# A nanobody against a helical face of a mycobacterial monooxygenase

The surface this nanobody covered was the exposed side of a helix on a monooxygenase from Mycobacteriaceae, together with the loop leading into it, a neighboring stretch of β-sheet and part of another helix. All structures were predicted, and the binding comparisons were computed from them rather than measured.

Target sequence: MSIHADRAATVGVVLMKSEEAQAVVEYCRDCDPSITVTDCGTYFLLQSTGDIRIPLPEVAEYLGKPLGLSRFLVVMSTYYGRVQTTDDEFVVTPEVTQFEGVQGAPAR

Starting nanobody (VHH): QVQLQESGGGLVQAGGSLRLSCAASGRTSRPIGMGWYRQAPGKERELVATIRIGGSTKYADSVRGRFTIARDNAKNTVYLQMNSLNPEDTAVYYCNAVRLPLGSTEEEDYWGQGTQVTVSS

The predicted pose of the binder on its target:
């Protein structure tokens, strides 16, 4: 019995099934097919080998009403990876080695 | 679960224009795709044009350059501007919407009742 749909994935997000989660899935299919979506019965599992970026205003277009970060976080039951959020975007990135790089410095 | 209400069909002379409208209702979330198909007597239903929320469009070769599809996401409404009509465009035009049912990753199509377009010589 497989617990994971994609064993090469480095990040994941679990969304409890809801109108909000449905809108996220629809957004991903249209706009970011690199994100693998698995139907796990009561929840959706989103996985990627790179970042998962969920731009809330774009998801709101699919939802048909505003979607704020706090409402999204109620729907998101768990994740694996490093989370970064703004008012407009939920991002999960791989946990690897970010603290060895220079934060805030120009890219070289 | 999605109800589609079409308008704008009718009788028009060859070379003329019509604009079809279709509004989707029944749920707060928006269909991920909307569009138009048509069916002439004795023929199978065929794609005319589709548009996704993100703006991507697809047209049948027979209508490319003459028909334009546009979508108002705020109103969940799709429009088909039909120019340079000819008698071969005579058909029942069906509005289509595409959604994922709640709790599913599989797309489903929803259809309107159809509106007659008749192009006379």

Numbering runs sequentially along each chain, not by an antibody scheme. In the starting model, the binder's CDR3 lay along the main target helix (E19 to C31), CDR2 met that helix's far end, and CDR1 reached across to target E61, Y62 and G64. Each mutant was compared with the parent, meaning the best design up to that point.

## The CDR3 loop along the main helix

G103->D, in CDR3, ranked worse than the parent. The glycine had made backbone hydrogen bonds to target K17 and Q22, whereas the mutant could not be placed on the target with confidence. Glycine lets a backbone approach closely and adopt angles that other residues resist, so any side chain here may have been awkward.

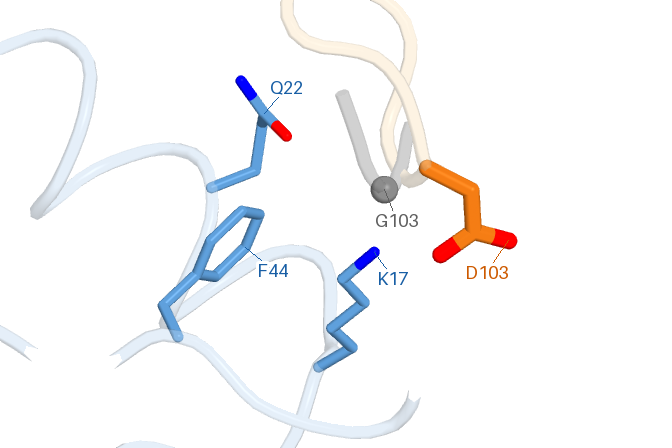
G103->D near target K17, Q22 and F44, with the old side chain in gray, the new one in orange and target residues in blue. The close-ups each come from a single predicted structure, whose polar contacts are dashed; some don't hold up in repeat predictions, and the text doesn't count them.

T105->L, further along CDR3, ranked far higher. The threonine had made a backbone hydrogen bond to target R29 and rested against target F44. Leucine kept both and extended onto target V37, T38 and D39 in the sheet, while binder L102 picked up target S18. A longer, nonpolar side chain probably covered a partly hydrophobic patch that threonine had only begun to fill. This mutant became the parent.

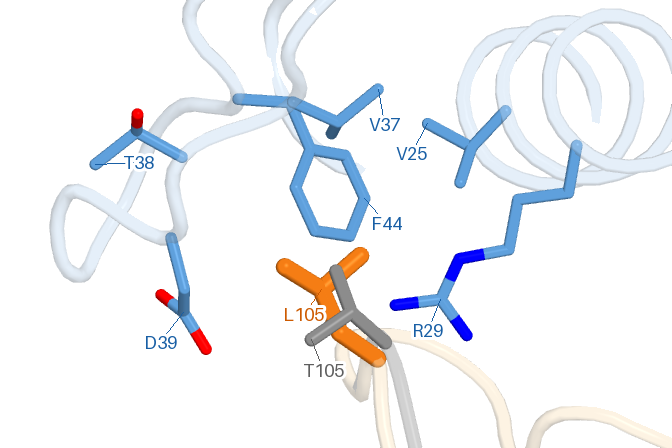
T105->L among target V25, R29, V37, T38, D39 and F44.

L102->F, also in CDR3, ranked about the same. Leucine had lain against target S18, E19 and Q22, and phenylalanine retained only S18. Binder L100 gained a backbone hydrogen bond to target Q22 as binder S104 lost its own. In CDR1, R30 lost its salt bridge to target E61 and I32 came off target Y62. The ring rearranged contacts with no net benefit, and leucine stayed.

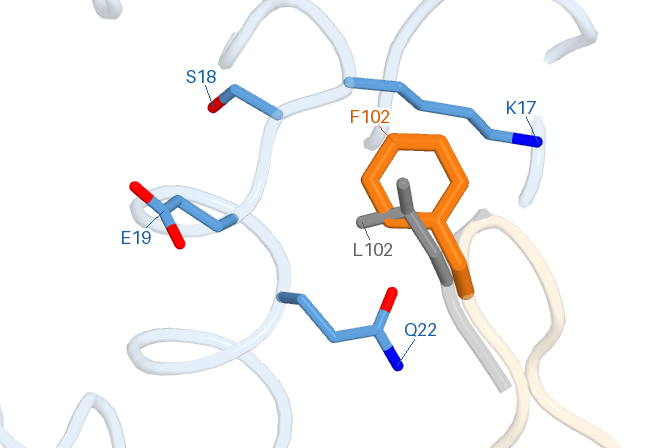
L102->F beside target K17, S18, E19 and Q22.

P101->N, one residue earlier in the loop, underperformed badly in silico. The proline had made a backbone hydrogen bond to target Q22, and the mutant yielded no reliable bound model. Asparagine can make the same backbone bond in principle, so the contacts did not explain the size of the drop.

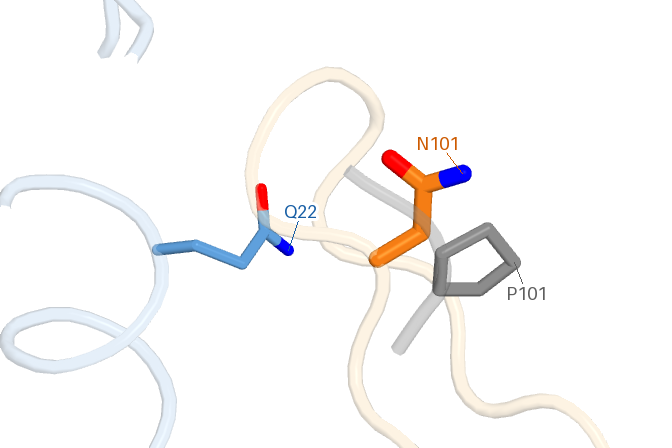
P101->N near target Q22, with the mutant overlaid on the parent's pose.

G103->D, repeated on the parent carrying L105, ranked far lower. Once again the glycine's backbone bonds to target K17 and Q22 gave way to an uncertain binding mode. The improved packing at binder position 105 had not made room for aspartate here.

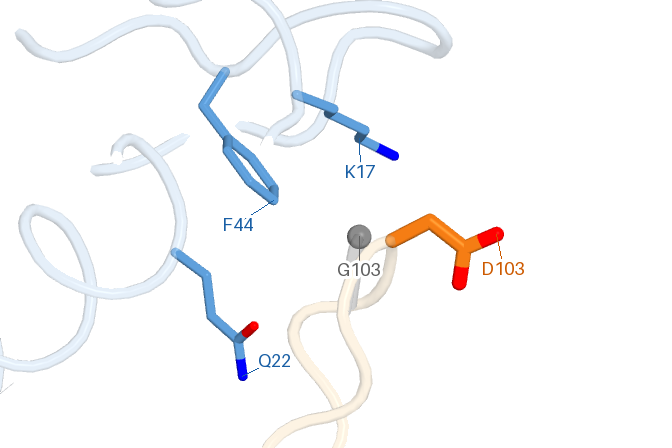
G103->D in the L105 background, near target K17, Q22 and F44.

## CDR2, CDR1 and the loop near target Q22

G54->H, in CDR2, was predicted to bind better. Glycine had only grazed target D30 and Y62, while histidine settled against target C31 at the end of the main helix. This glycine had contributed little to the interface, and the imidazole ring plausibly filled vacant space at the rim. H54 was carried forward alongside L105.

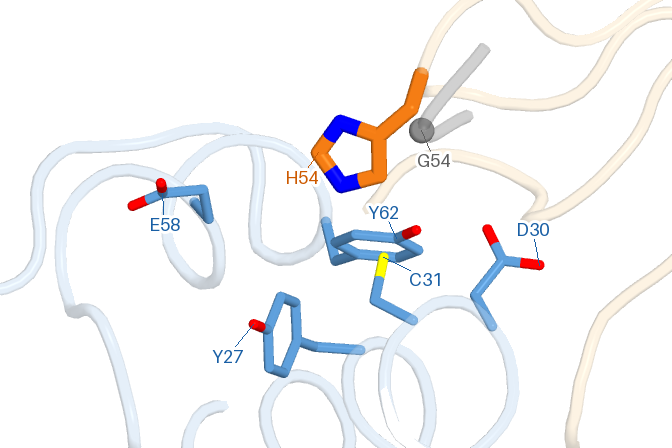
G54->H among target Y27, D30, C31, E58 and Y62.

S104->I, back in CDR3, ranked far worse. The serine had made a backbone hydrogen bond to target Q22, and with isoleucine no dependable pose emerged. Since the original contact came from the main chain, the larger side chain may have disturbed the loop's shape.

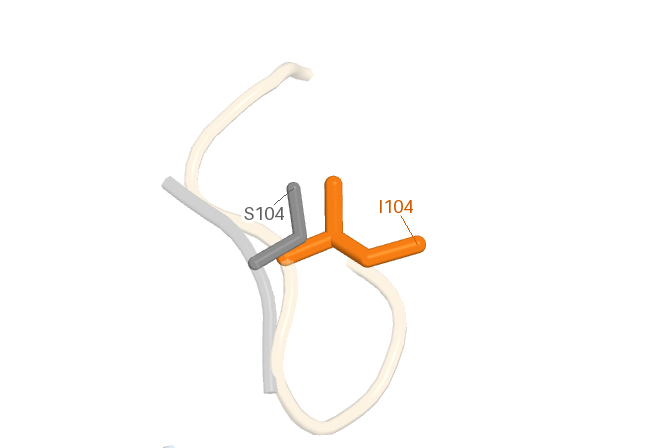
S104->I, with no target residue close enough to be drawn.

R27->S, in CDR1, left the ranking essentially unchanged. Neither side chain held a lasting contact with the target. Elsewhere, binder H54 gained a hydrogen bond to target D30, binder S29 left target L63, and binder R30 lost its backbone bond to target Y62. Position 27 appeared peripheral, and the parent kept its arginine.

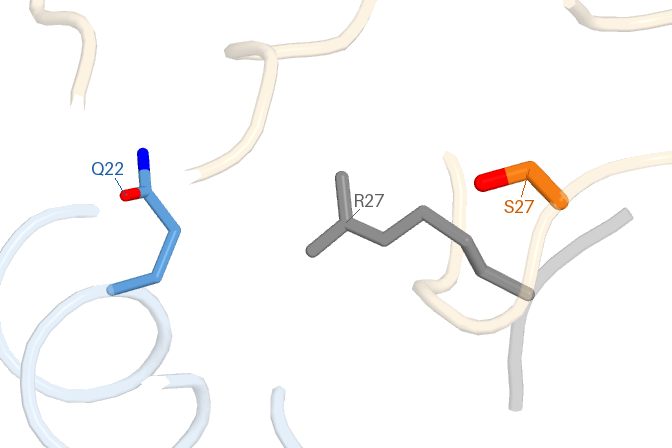
R27->S, shown with target Q22.

## CDR3 between the helix and the sheet

L105->I was expected to reduce affinity. Isoleucine preserved the backbone bond to target R29 and the packing on target D39 and F44, but no longer reached target V37 or T38. Binder L100 gained contact with target V25, which did not make up the difference. The two isomers are similarly hydrophobic, so shape was the likely cause: isoleucine, like the original threonine, branches next to the backbone, whereas leucine carries its bulk further out.

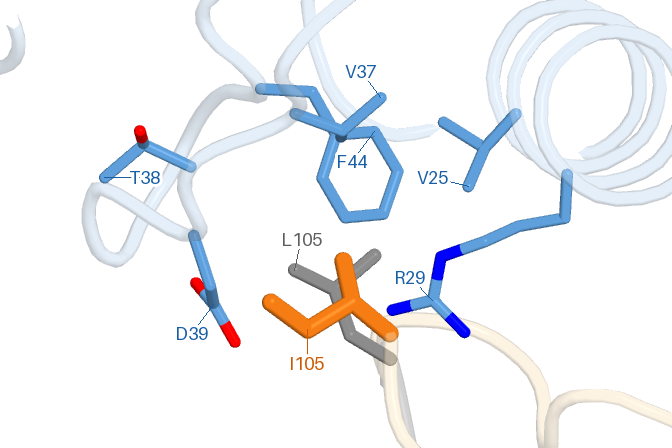
L105->I among target V25, R29, V37, T38, D39 and F44.

S104->N ranked far below the parent. Asparagine kept serine's backbone hydrogen bond to target Q22, and the only loss was a distant one, between binder S29 and target L63. That hardly accounted for the result. With both a nonpolar and a polar replacement faring poorly, the loop may simply have needed a small residue here.

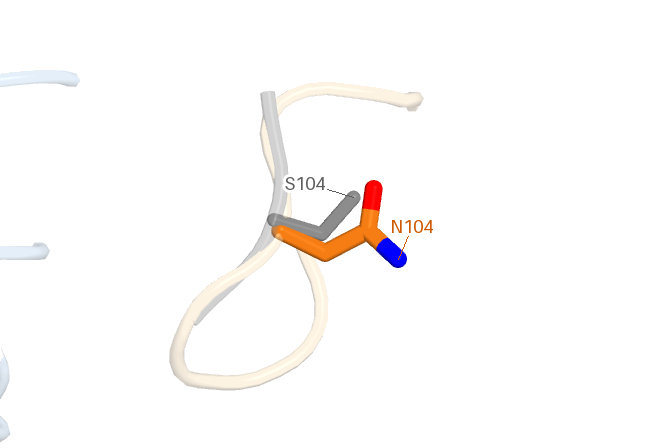
S104->N, with no target residue near enough to appear.

G103->Y was predicted to bind much worse. Tyrosine packed against target K17 and S18 and held on to the backbone bond with target Q22. However, glycine's backbone bond to target K17 disappeared, and binder L102 pulled away from target Q22. As with aspartate, a side chain seemed to interfere with the loop's close fit, and the added packing did not compensate.

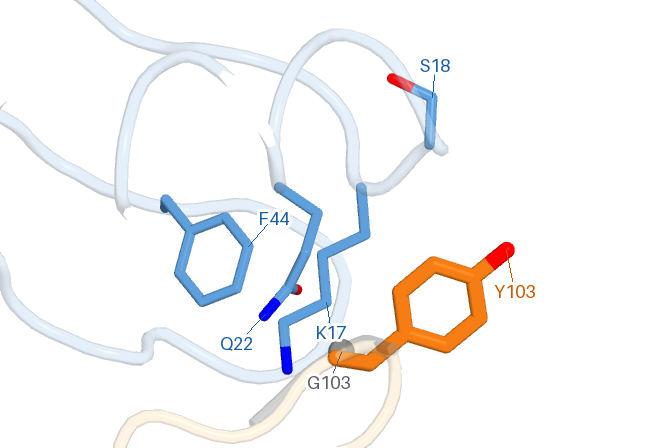
G103->Y beside target K17, S18, Q22 and F44.

## The flanks of the main helix

R30->I, in CDR1, underperformed the parent by a wide margin. The arginine had formed a salt bridge with target E61, hydrogen bonded to that residue's backbone and packed on target G64. Isoleucine kept only the main-chain bond to target Y62. A short hydrocarbon offers neither charge nor hydrogen bond donors, which likely left this edge of the interface poorly held.

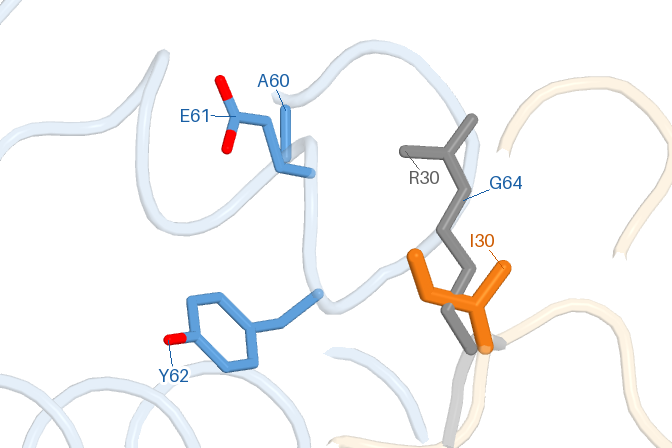
R30->I near target A60, E61, Y62 and G64.

L105->Q, on the opposite flank in CDR3, ranked much lower. Glutamine kept the backbone bond to target R29, packed on target V25 and V37, and hydrogen bonded to the V37 backbone, but gave up leucine's contacts with target T38, D39 and F44. Binder E107 gained a salt bridge to target R29, while binder S29 lost target L63. The new polar interactions were apparently a poor trade for nonpolar packing on F44, especially given the cost of stripping water from an amide.

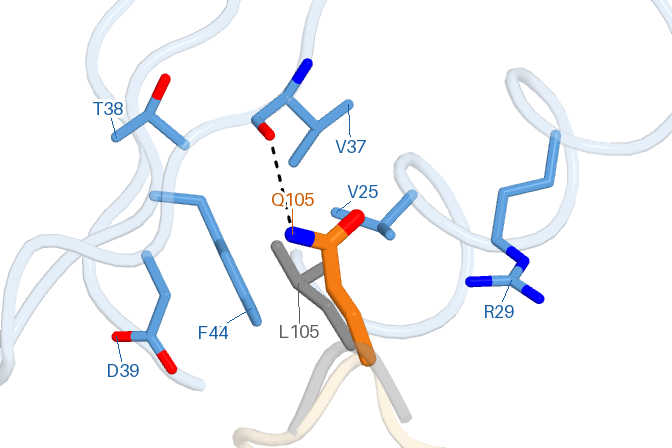
L105->Q among target V25, R29, V37, T38, D39 and F44.

R52->Y, in CDR2, ranked worse. Arginine had formed a salt bridge with target D30, and tyrosine found no persistent contact to replace it. An exposed carboxylate was presumably better served by a long, positively charged partner than by a neutral ring.

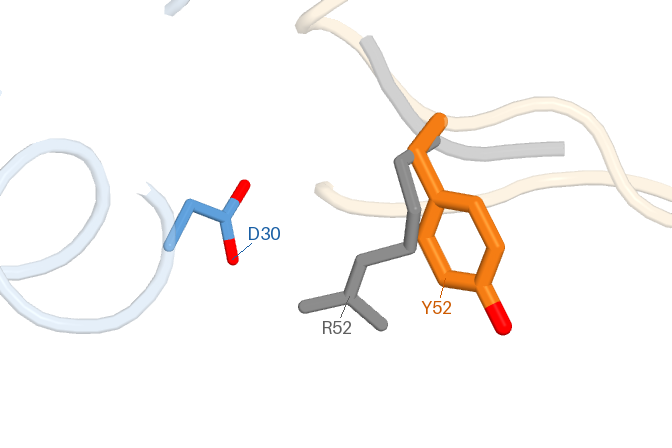
R52->Y near target D30.

S29->R, in CDR1, was expected to enhance affinity. Serine had touched only target L63. Arginine kept that contact, stretched along target E19, Q22, A23 and E26, and formed salt bridges with E19 and E26. Binder H54 also gained a hydrogen bond to target D30, and binder L100 a backbone bond to target E26. In exchange, binder P101 lost its backbone bond to target Q22, and binder L102 lost its packing there.

Those glutamates lay about two turns apart on the same face of the target helix, so a long cationic side chain between them was a plausible source of the gain. Binder R29 joined H54 and L105 in the parent.

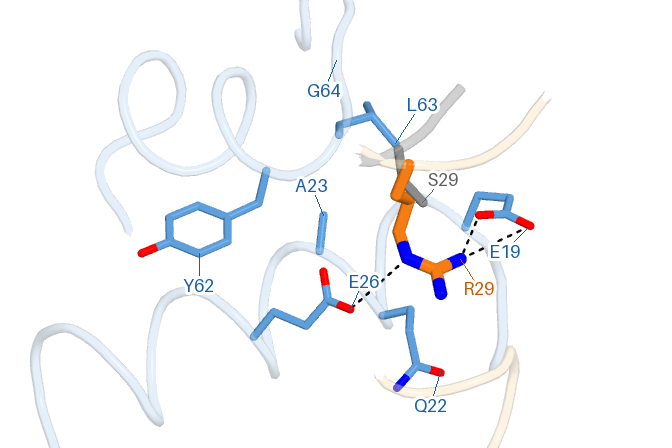
S29->R among target E19, Q22, A23, E26, Y62, L63 and G64.

## CDR3 and CDR1 around the start of the helix

P101->R, in CDR3, ranked level with the parent. In this background proline only brushed target Q22, and arginine did the same, while binder L102 shifted its packing from target S18 to Q22. Proline was therefore not indispensable, although it was retained. Because asparagine had been tried on a parent where P101 still bonded to Q22, the contrast could have reflected either the side chain or the background.

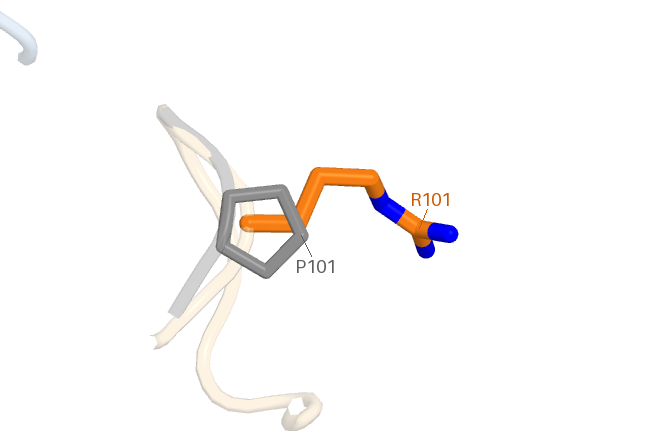
P101->R, with no target residue within drawing range.

T28->G, in CDR1, neither outperformed nor underperformed the parent in silico. Threonine had made no stable contact, and glycine came only marginally into touch with target L63. The side chain seemed to matter little, and the mutation was not kept.

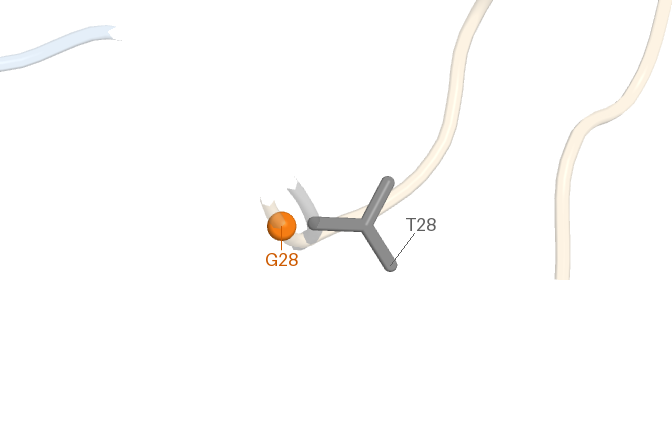
T28->G, with no target residue close enough to be shown.

G103->W, in CDR3, ranked far worse. Like tyrosine, tryptophan packed on target K17 and S18 and kept the backbone bond to Q22, but lost the one to K17. Binder P101 regained its bond to target Q22. Meanwhile, binder R29 lost its salt bridge to target E19 and its packing on A23, and binder L100 lost its bond to target E26. The bulky ring appeared to unsettle contacts well beyond its own position.

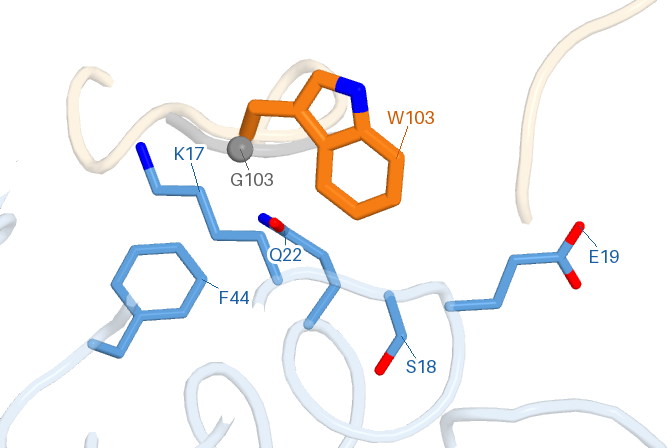
G103->W beside target K17, S18, E19, Q22 and F44.

## The whole interface

The best design carried S29->R, G54->H and T105->L. It ranked far higher than the starting nanobody, and its interface was modelled with confidence.

Final sequence: QVQLQESGGGLVQAGGSLRLSCAASGRTRRPIGMGWYRQAPGKERELVATIRIHGSTKYADSVRGRFTIARDNAKNTVYLQMNSLNPEDTAVYYCNAVRLPLGSLEEEDYWGQGTQVTVSS

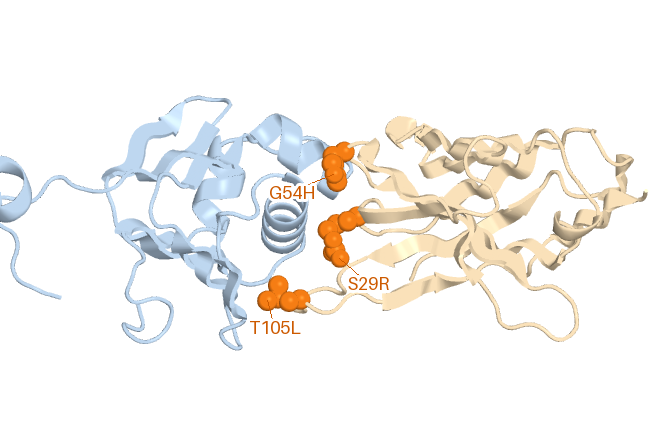
The final complex, with the target in pale blue, the binder in pale orange and the side chains that differ from the start as orange spheres.

The predictions favored positive charge facing this target's acidic residues: binder R29 against E19 and E26, binder R30 against E61, and binder R52 against D30. At the rim, they preferred histidine to glycine at binder position 54, where it finally packed on target D30 and C31 and hydrogen bonded to D30. Binder I32, I53, L100 and L102 supplied further packing around target Y62 and along the main helix, though of these only L102 was varied.

For the sheet patch around target V37, D39 and F44, the models favored leucine at binder position 105 over β-branched or polar residues. Near target K17 and Q22, they favored backbone hydrogen bonding from a compact loop, with glycine at binder position 103 and serine at 104. Binder positions 27 and 28 tolerated the mutations tried, and 101 accepted arginine in one background but not asparagine in another. The changes to avoid, on these predictions, were enlarging binder G103 or S104, putting an amide in place of L105, and trading the arginines facing target E61 and D30 for neutral side chains.